A leucine on a loop of the target lies between two helices of the starting binder, touched by side chains from both. The target is an Enterococcus bacteriocin of the lactococcin 972 family, or possibly one domain of it, and the binder is a 63-residue minibinder. Every structure here is a prediction, and all binding outcomes are inferred from those models, not measured.

Target sequence: MKNTLLLSITTMALLSLFSGSVNASENSQIKIENKNEILGGWTEEEGLFSHILDSRSTKATVKHTGKADYRYSGVKQEKRAHGWTTWQNVYHYTTAQMHSLTGKVLSNSGRRWGTSGTEAISPYVWVGEIPGSAKAKTFYGK

Starting binder: LEETMAVILKEVRKNPGWTRRQQVRFVVNALKLDFPDAGPNDPATIAAFYRIARAYLRAEDAQ

The predicted pose of the binder on its target:
């Protein structure tokens, strides 16, 4: 019983240290990216997704592949996002990112632009001995 | 912190076969990635992350 009270006090102190930066970042991003919208991508949880309104024609025009690459050093794992987009005669980009579980960008390829095929590879991130602490995501747009 | 822990614990619940040691290490790793400016290699920060992980996992067990 006594240990529960002490742990609650410690948790509250650490909460106040971290709470401000998360909220500010997410709110400031919503209005900026309307020009070069993400039109689709891949995540580990959802697989392929598309925001293109006419989904019946998307398979004939754009193709996207995303995956996580793993690298091992003994029991320690590194992970990166790796994506490809083929969109013939359309100026487009591919982006590969590693995210924390809360969506913080841990590593980023940047937007890789081209008119035929593009490939994006994020830097590796340490994910520890237990997999799944970071998620790979890939995106495309124009 | 509280929103971050909710997300992390949701992921832990997807893996009921983990031992408590695995759960604690997973939570600590996830916290390190989410709070890079807290000095995730500093011993005091790591100790705080372990205390947080154990407290929240005990609270889960009381549910």

That leucine is target Leu101. Each candidate mutates the baseline, the best binder so far, and is compared with it.

## Candidate 1: E3Q/F26W

Binder Glu3 in helix 1 only grazes target Asn23, while Phe26 in helix 2 lies against target Leu101, Ile130, Gly132 and Ser133. The pair is predicted to weaken binding. Gln3 has no lasting contact and Trp26 keeps the same partners. The larger ring may fit less well, but neither mutation is tested alone.

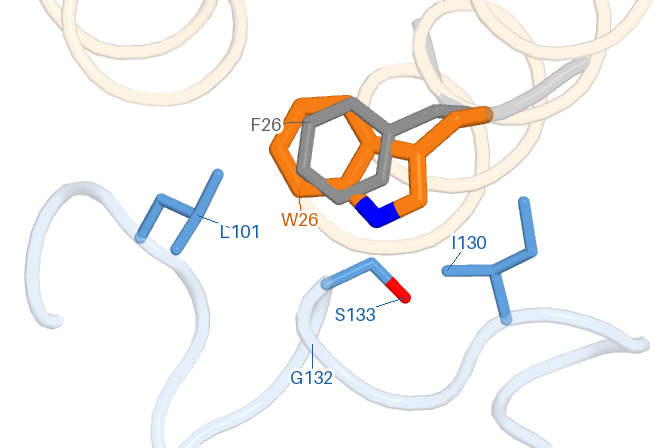
F26W beside target Leu101, Ile130, Gly132 and Ser133, with the old side chain gray, the new one orange and target residues blue. Here and below, any dashes link polar atoms that lie close in one sampled model; the text goes by what most predictions agree on, which may be fewer bonds.

## Candidate 2: L1I

Leu1, at the binder's N-terminus, makes no consistent target contact. Predicted binding is essentially unchanged with isoleucine. Ile1 reaches target Thr11 and Leu14, away from the main site, which apparently adds little.

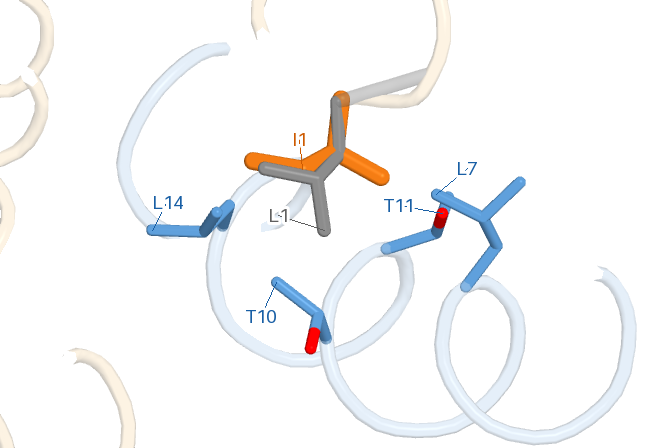
L1I with target Leu7, Thr10, Thr11 and Leu14.

## Candidate 3: V7L

Binder Val7 in helix 1 rests on target Leu101 and Thr102. Leucine leaves predicted binding about level. Leu7 retains only Thr102, but binder Ile8 picks up Leu101 and Lys14 forms a salt bridge with target Glu45, perhaps compensating.

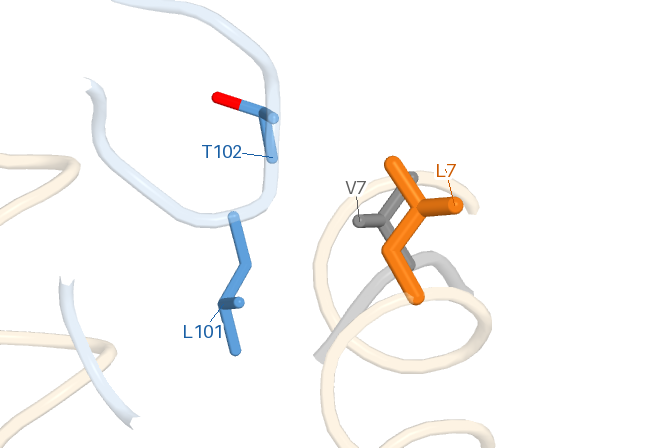
V7L near target Leu101 and Thr102.

## Candidate 4: I8W

Binder Ile8, also in helix 1, just brushes target Leu101. Tryptophan here is predicted to weaken binding. It does pack against Leu101, but the binder moves, suggesting that the bulky ring disturbs the surrounding fit.

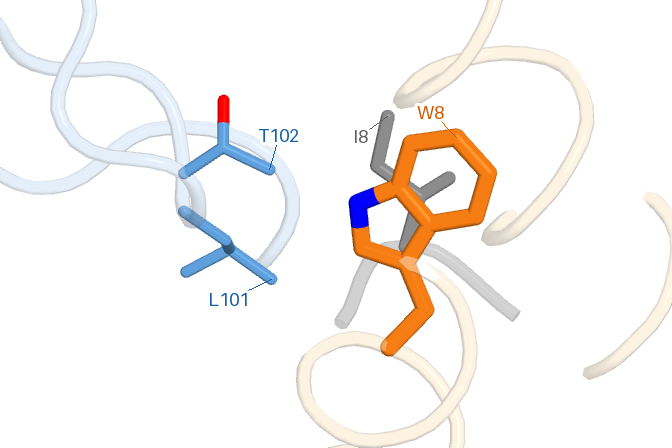
I8W near target Leu101 and Thr102.

## Candidate 5: F26I

Binder Phe26 spans target Leu101, Ile130, Gly132 and Ser133. The swap is predicted to make little difference to binding. In a shifted pose, Ile26 keeps only Ile130 and Gly132, so a smaller hydrophobe seems sufficient.

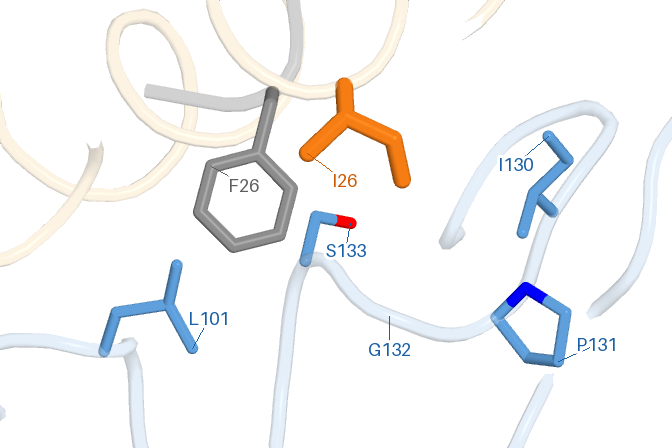
F26I with target Leu101 and Ile130 through Ser133.

## Candidate 6: Q22H/L33V

In helix 2, binder Gln22 leans on target Ile130, and Leu33 on target Leu106 and Ser133. Together the mutations are predicted to weaken binding. His22 hardly reaches Ile130, and Val33 trades Ser133 for target Ser100. As the pose changes, binder Lys32 finds target Trp126, but binder Trp18 loses Ile130 and Phe26 loses Ser133. Looser packing on this target loop is a plausible cause.

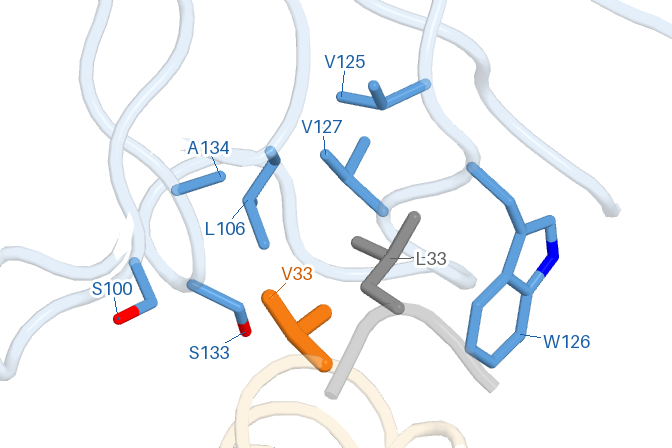
L33V among target Ser100, Leu106, Trp126 and Ser133.

## Candidate 7: V7M

Methionine replaces the binder valine that touches target Leu101 and Thr102. No real change in binding is predicted. The binder repositions, with Met7 on Thr102 and Ile8 taking over Leu101, much as happens with leucine.

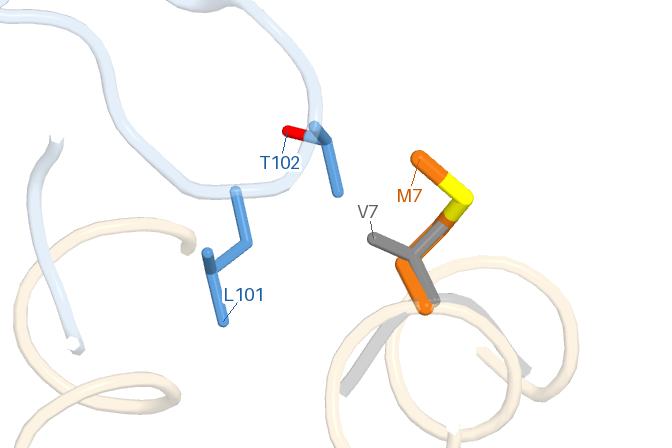
V7M beside target Leu101 and Thr102.

## Candidate 8: V7S

The same binder valine, against target Leu101 and Thr102, becomes a small polar serine. Predicted binding holds steady. Ser7 contacts only Leu101 in an altered pose. Position 7 appears tolerant of both size and polarity.

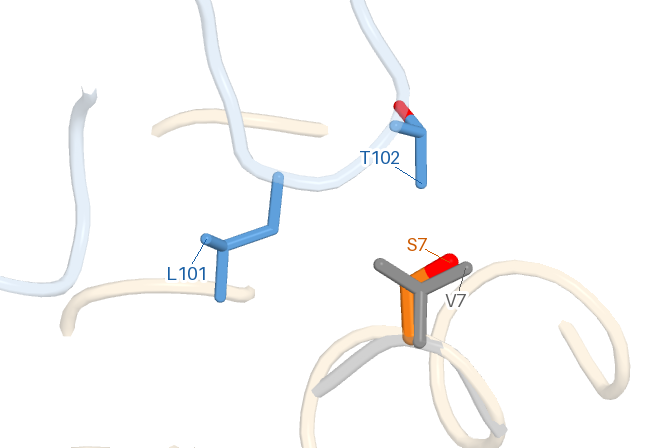
V7S beside target Leu101 and Thr102.

## Candidate 9: A30E

Binder Ala30 in helix 2 lightly touches target Leu101 and Ser133. Glutamate is predicted to weaken binding greatly. The complex can no longer be modelled reliably, so the new contacts are unknown. There may be no room for a long, charged side chain beside Leu101.

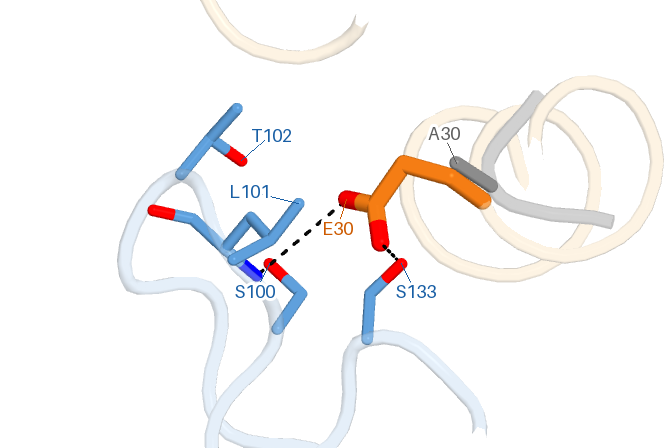
A30E with target Ser100, Leu101, Thr102 and Ser133.

## Candidate 10: L33V/A55M

Binder Leu33 sits on target Leu106 and Ser133, while Ala55 in helix 3 has no regular target partner. This combination is predicted to weaken binding. The pose moves, Val33 again exchanges Ser133 for target Ser100, and Met55 stays off the interface. Valine may be too short, though an indirect effect of Met55 is possible.

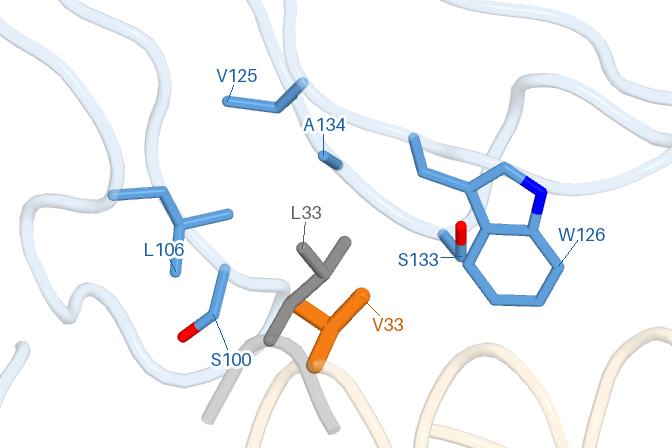
L33V near target Ser100, Leu106, Ser133 and Ala134.

## Candidate 11: L1F/D34N

Binder Leu1 has no fixed partner. Asp34 in helix 2 hydrogen-bonds to target Ser100 and Thr102, packs against Thr102, and has a backbone hydrogen bond with target Lys104. Changing both is predicted to weaken binding. The binder shifts and Phe1 meets target Thr11, Leu14 and Leu15, while Asn34 retains only the bonds to Ser100 and Thr102. A neutral amide may hold these hydroxyls less firmly than a carboxylate, although Phe1 could share the blame.

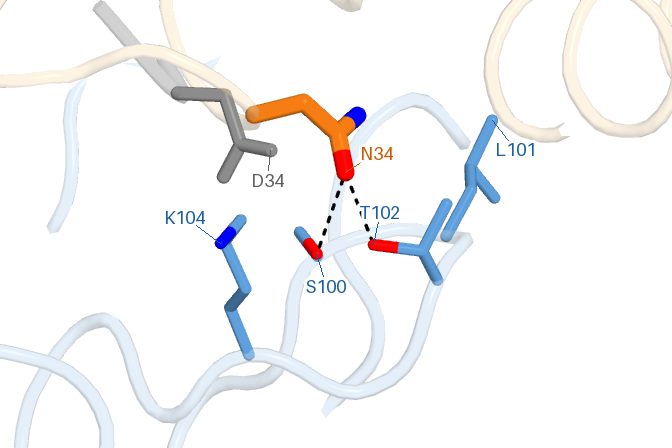
D34N with target Ser100, Leu101, Thr102 and Lys104.

## Candidate 12: D34E/D42R

Binder Asp34 engages target Ser100, Thr102 and Lys104, whereas Asp42, in a binder loop, makes no persistent target contact. The two mutations are predicted to strengthen binding greatly, and this becomes the baseline. Glu34 keeps the aspartate's contacts and adds hydrogen bonds to the backbone of target Leu101 and Thr102. Binder Ile8 also settles on Leu101. The extra methylene probably lets the carboxylate reach the loop's backbone amides. Arg42 gains no partner, but its charge reversal could contribute.

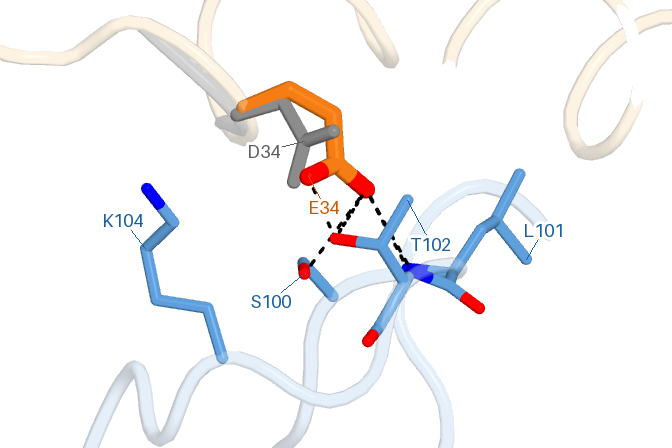
D34E with target Ser100, Leu101, Thr102 and Lys104.

## Candidate 13: L33R

Binder Leu33 gives target Leu106 and Ser133 a nonpolar surface. Arginine is predicted to weaken binding sharply. Arg33 keeps both partners, adds target Ala134, and hydrogen-bonds to Ser133 and the backbone of target Trp126, while binder Ile8 leaves Leu101. The new bonds probably cannot repay the cost of shielding a charge from water.

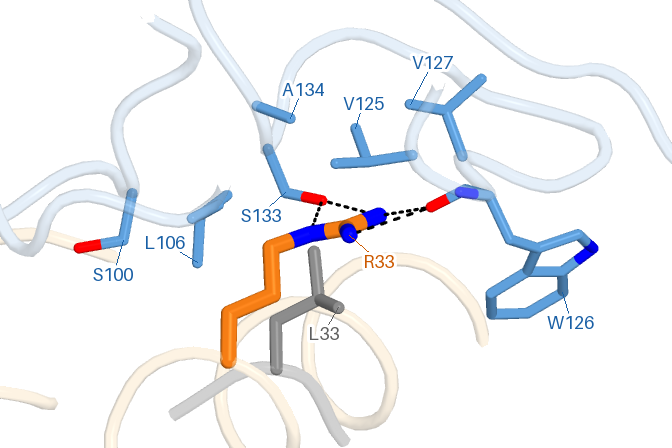
L33R among target Leu106, Trp126, Ser133 and Ala134.

## Candidate 14: E11Q/L33V

Binder Glu11 in helix 1 touches target Leu101 and forms a salt bridge with target Lys135, though it lies near the like-charged target Glu45. Binder Leu33 contacts target Leu106 and Ser133. The double mutation is predicted to weaken binding by a wide margin. Gln11 only skims its neighbours, Val33 again swaps Ser133 for target Ser100, and binder Ile8 loses Leu101. Losing the salt bridge may outweigh any relief from repulsion, but Val33 confounds the comparison.

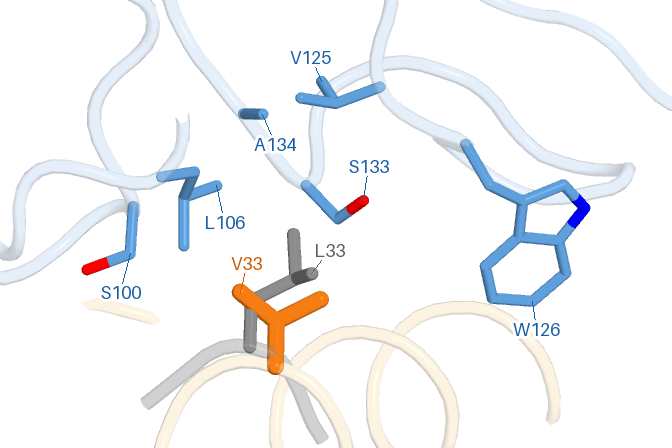
L33V with target Ser100, Leu106, Ser133 and Ala134.

## Candidate 15: N15H/N29A

Asn15, in a binder loop, has no stable target contact, and Asn29 in helix 2 grazes target Trp126, Val127, Gly128 and Ser133. Binding is predicted to stay much the same. His15 remains free and Ala29 rests on Trp126, so neither asparagine seems essential.

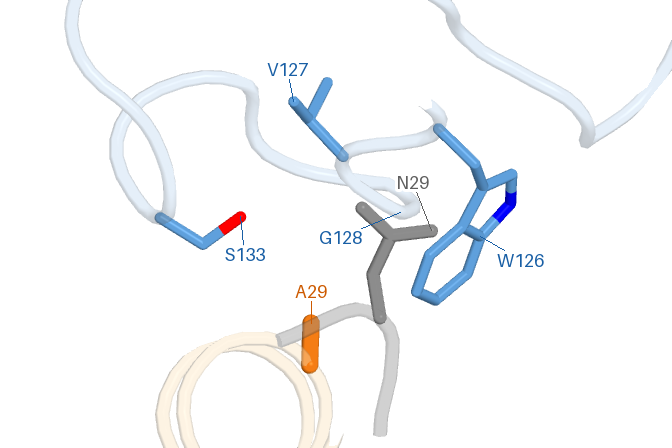
N29A near target Trp126, Val127, Gly128 and Ser133.

## Candidate 16: I8W/F35M

In the baseline, binder Ile8 contacts target Leu101, and Phe35, in a binder loop, contacts target Leu17. The pair is predicted to weaken binding severely. Trp8 adds target Phe18, Met35 keeps Leu17, and binder Leu1, Lys32 and Leu33 gain contacts. However, binder Val7 leaves target Thr102, and Glu34 loses its bonds to the backbone of Leu101 and Thr102. Tryptophan, already unfavorable alone, may push the binder off this loop.

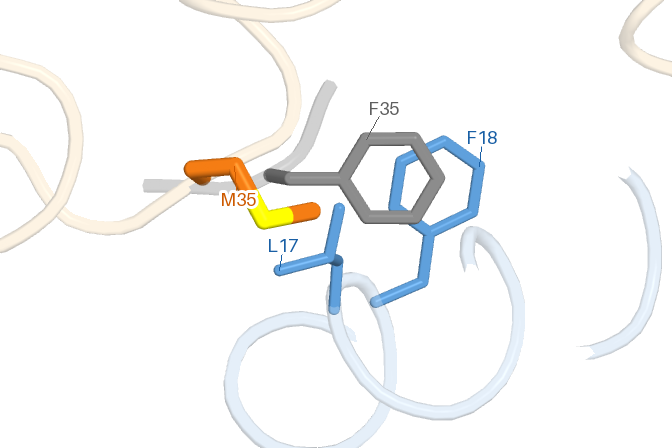
F35M beside target Leu17 and Phe18.

## Candidate 17: E34H

Binder Glu34 bonds to target Ser100, Thr102, Lys104 and the loop backbone at Leu101 and Thr102. Histidine is predicted to weaken binding drastically. The pose changes and His34 holds only Thr102, while binder Leu33 gains target Ala134. An imidazole probably cannot accept hydrogen bonds from several directions as a carboxylate does.

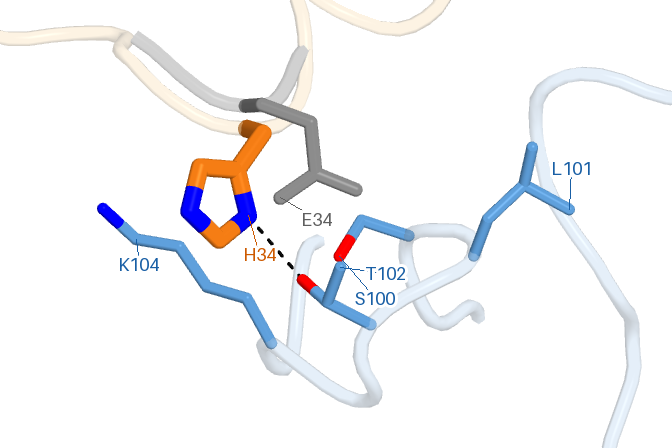
E34H with target Ser100, Leu101, Thr102 and Lys104.

## Candidate 18: K32R

Binder Lys32 in helix 2 has no sustained target contact in the baseline. Arginine is predicted to strengthen binding, and the mutation is kept. Arg32 lies against target Trp126 and hydrogen-bonds to its backbone, while the binder shifts and Ile8 releases target Leu101. The flat guanidinium group likely helps by offering both a packing surface and hydrogen-bond donors.

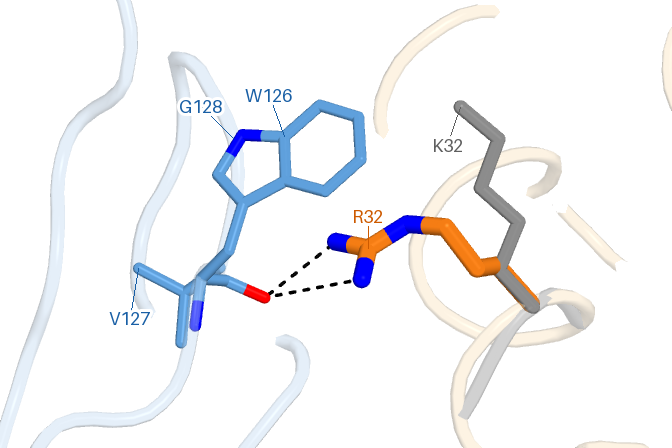
K32R beside target Trp126, Val127 and Gly128.

## What the predictions favor

The best design carries K32R/D34E/D42R. Its interface is modelled with confidence, and it is predicted to bind far more strongly than the starting binder.

Final binder: LEETMAVILKEVRKNPGWTRRQQVRFVVNALRLEFPDAGPNRPATIAAFYRIARAYLRAEDAQ

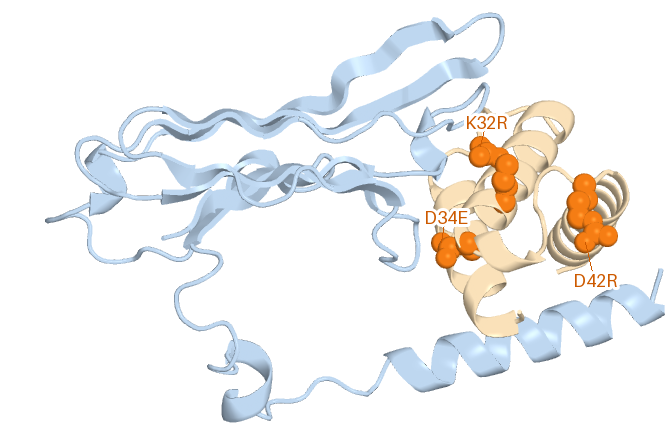
The final complex, with the target pale blue, the binder pale orange and side chains that differ from the start as orange spheres.

The predictions favor glutamate at binder position 34, reaching the hydroxyls and backbone of the target's Ser100–Thr102 loop, and arginine at 32 against target Trp126. Leucine is the best residue tried at 33, over target Leu106 and Ser133. Position 26 accepts phenylalanine or isoleucine near target Ile130, which binder Trp18 and Gln22 also cover, and position 7 is permissive. The final model pairs binder Glu11, Lys14 and Arg25 with target Lys135, Glu45 and Glu129 respectively, though none of these salt bridges is tested in isolation.

The models disfavor tryptophan at binder position 8, glutamate at 30, arginine at 33 and histidine at 34. Trp26, Val33, Asn34 and Gln11 are also suspect, but appear only alongside other mutations. Extra contacts seem to be a poor trade when they bury a charge or loosen the hold on the target's Leu101 loop.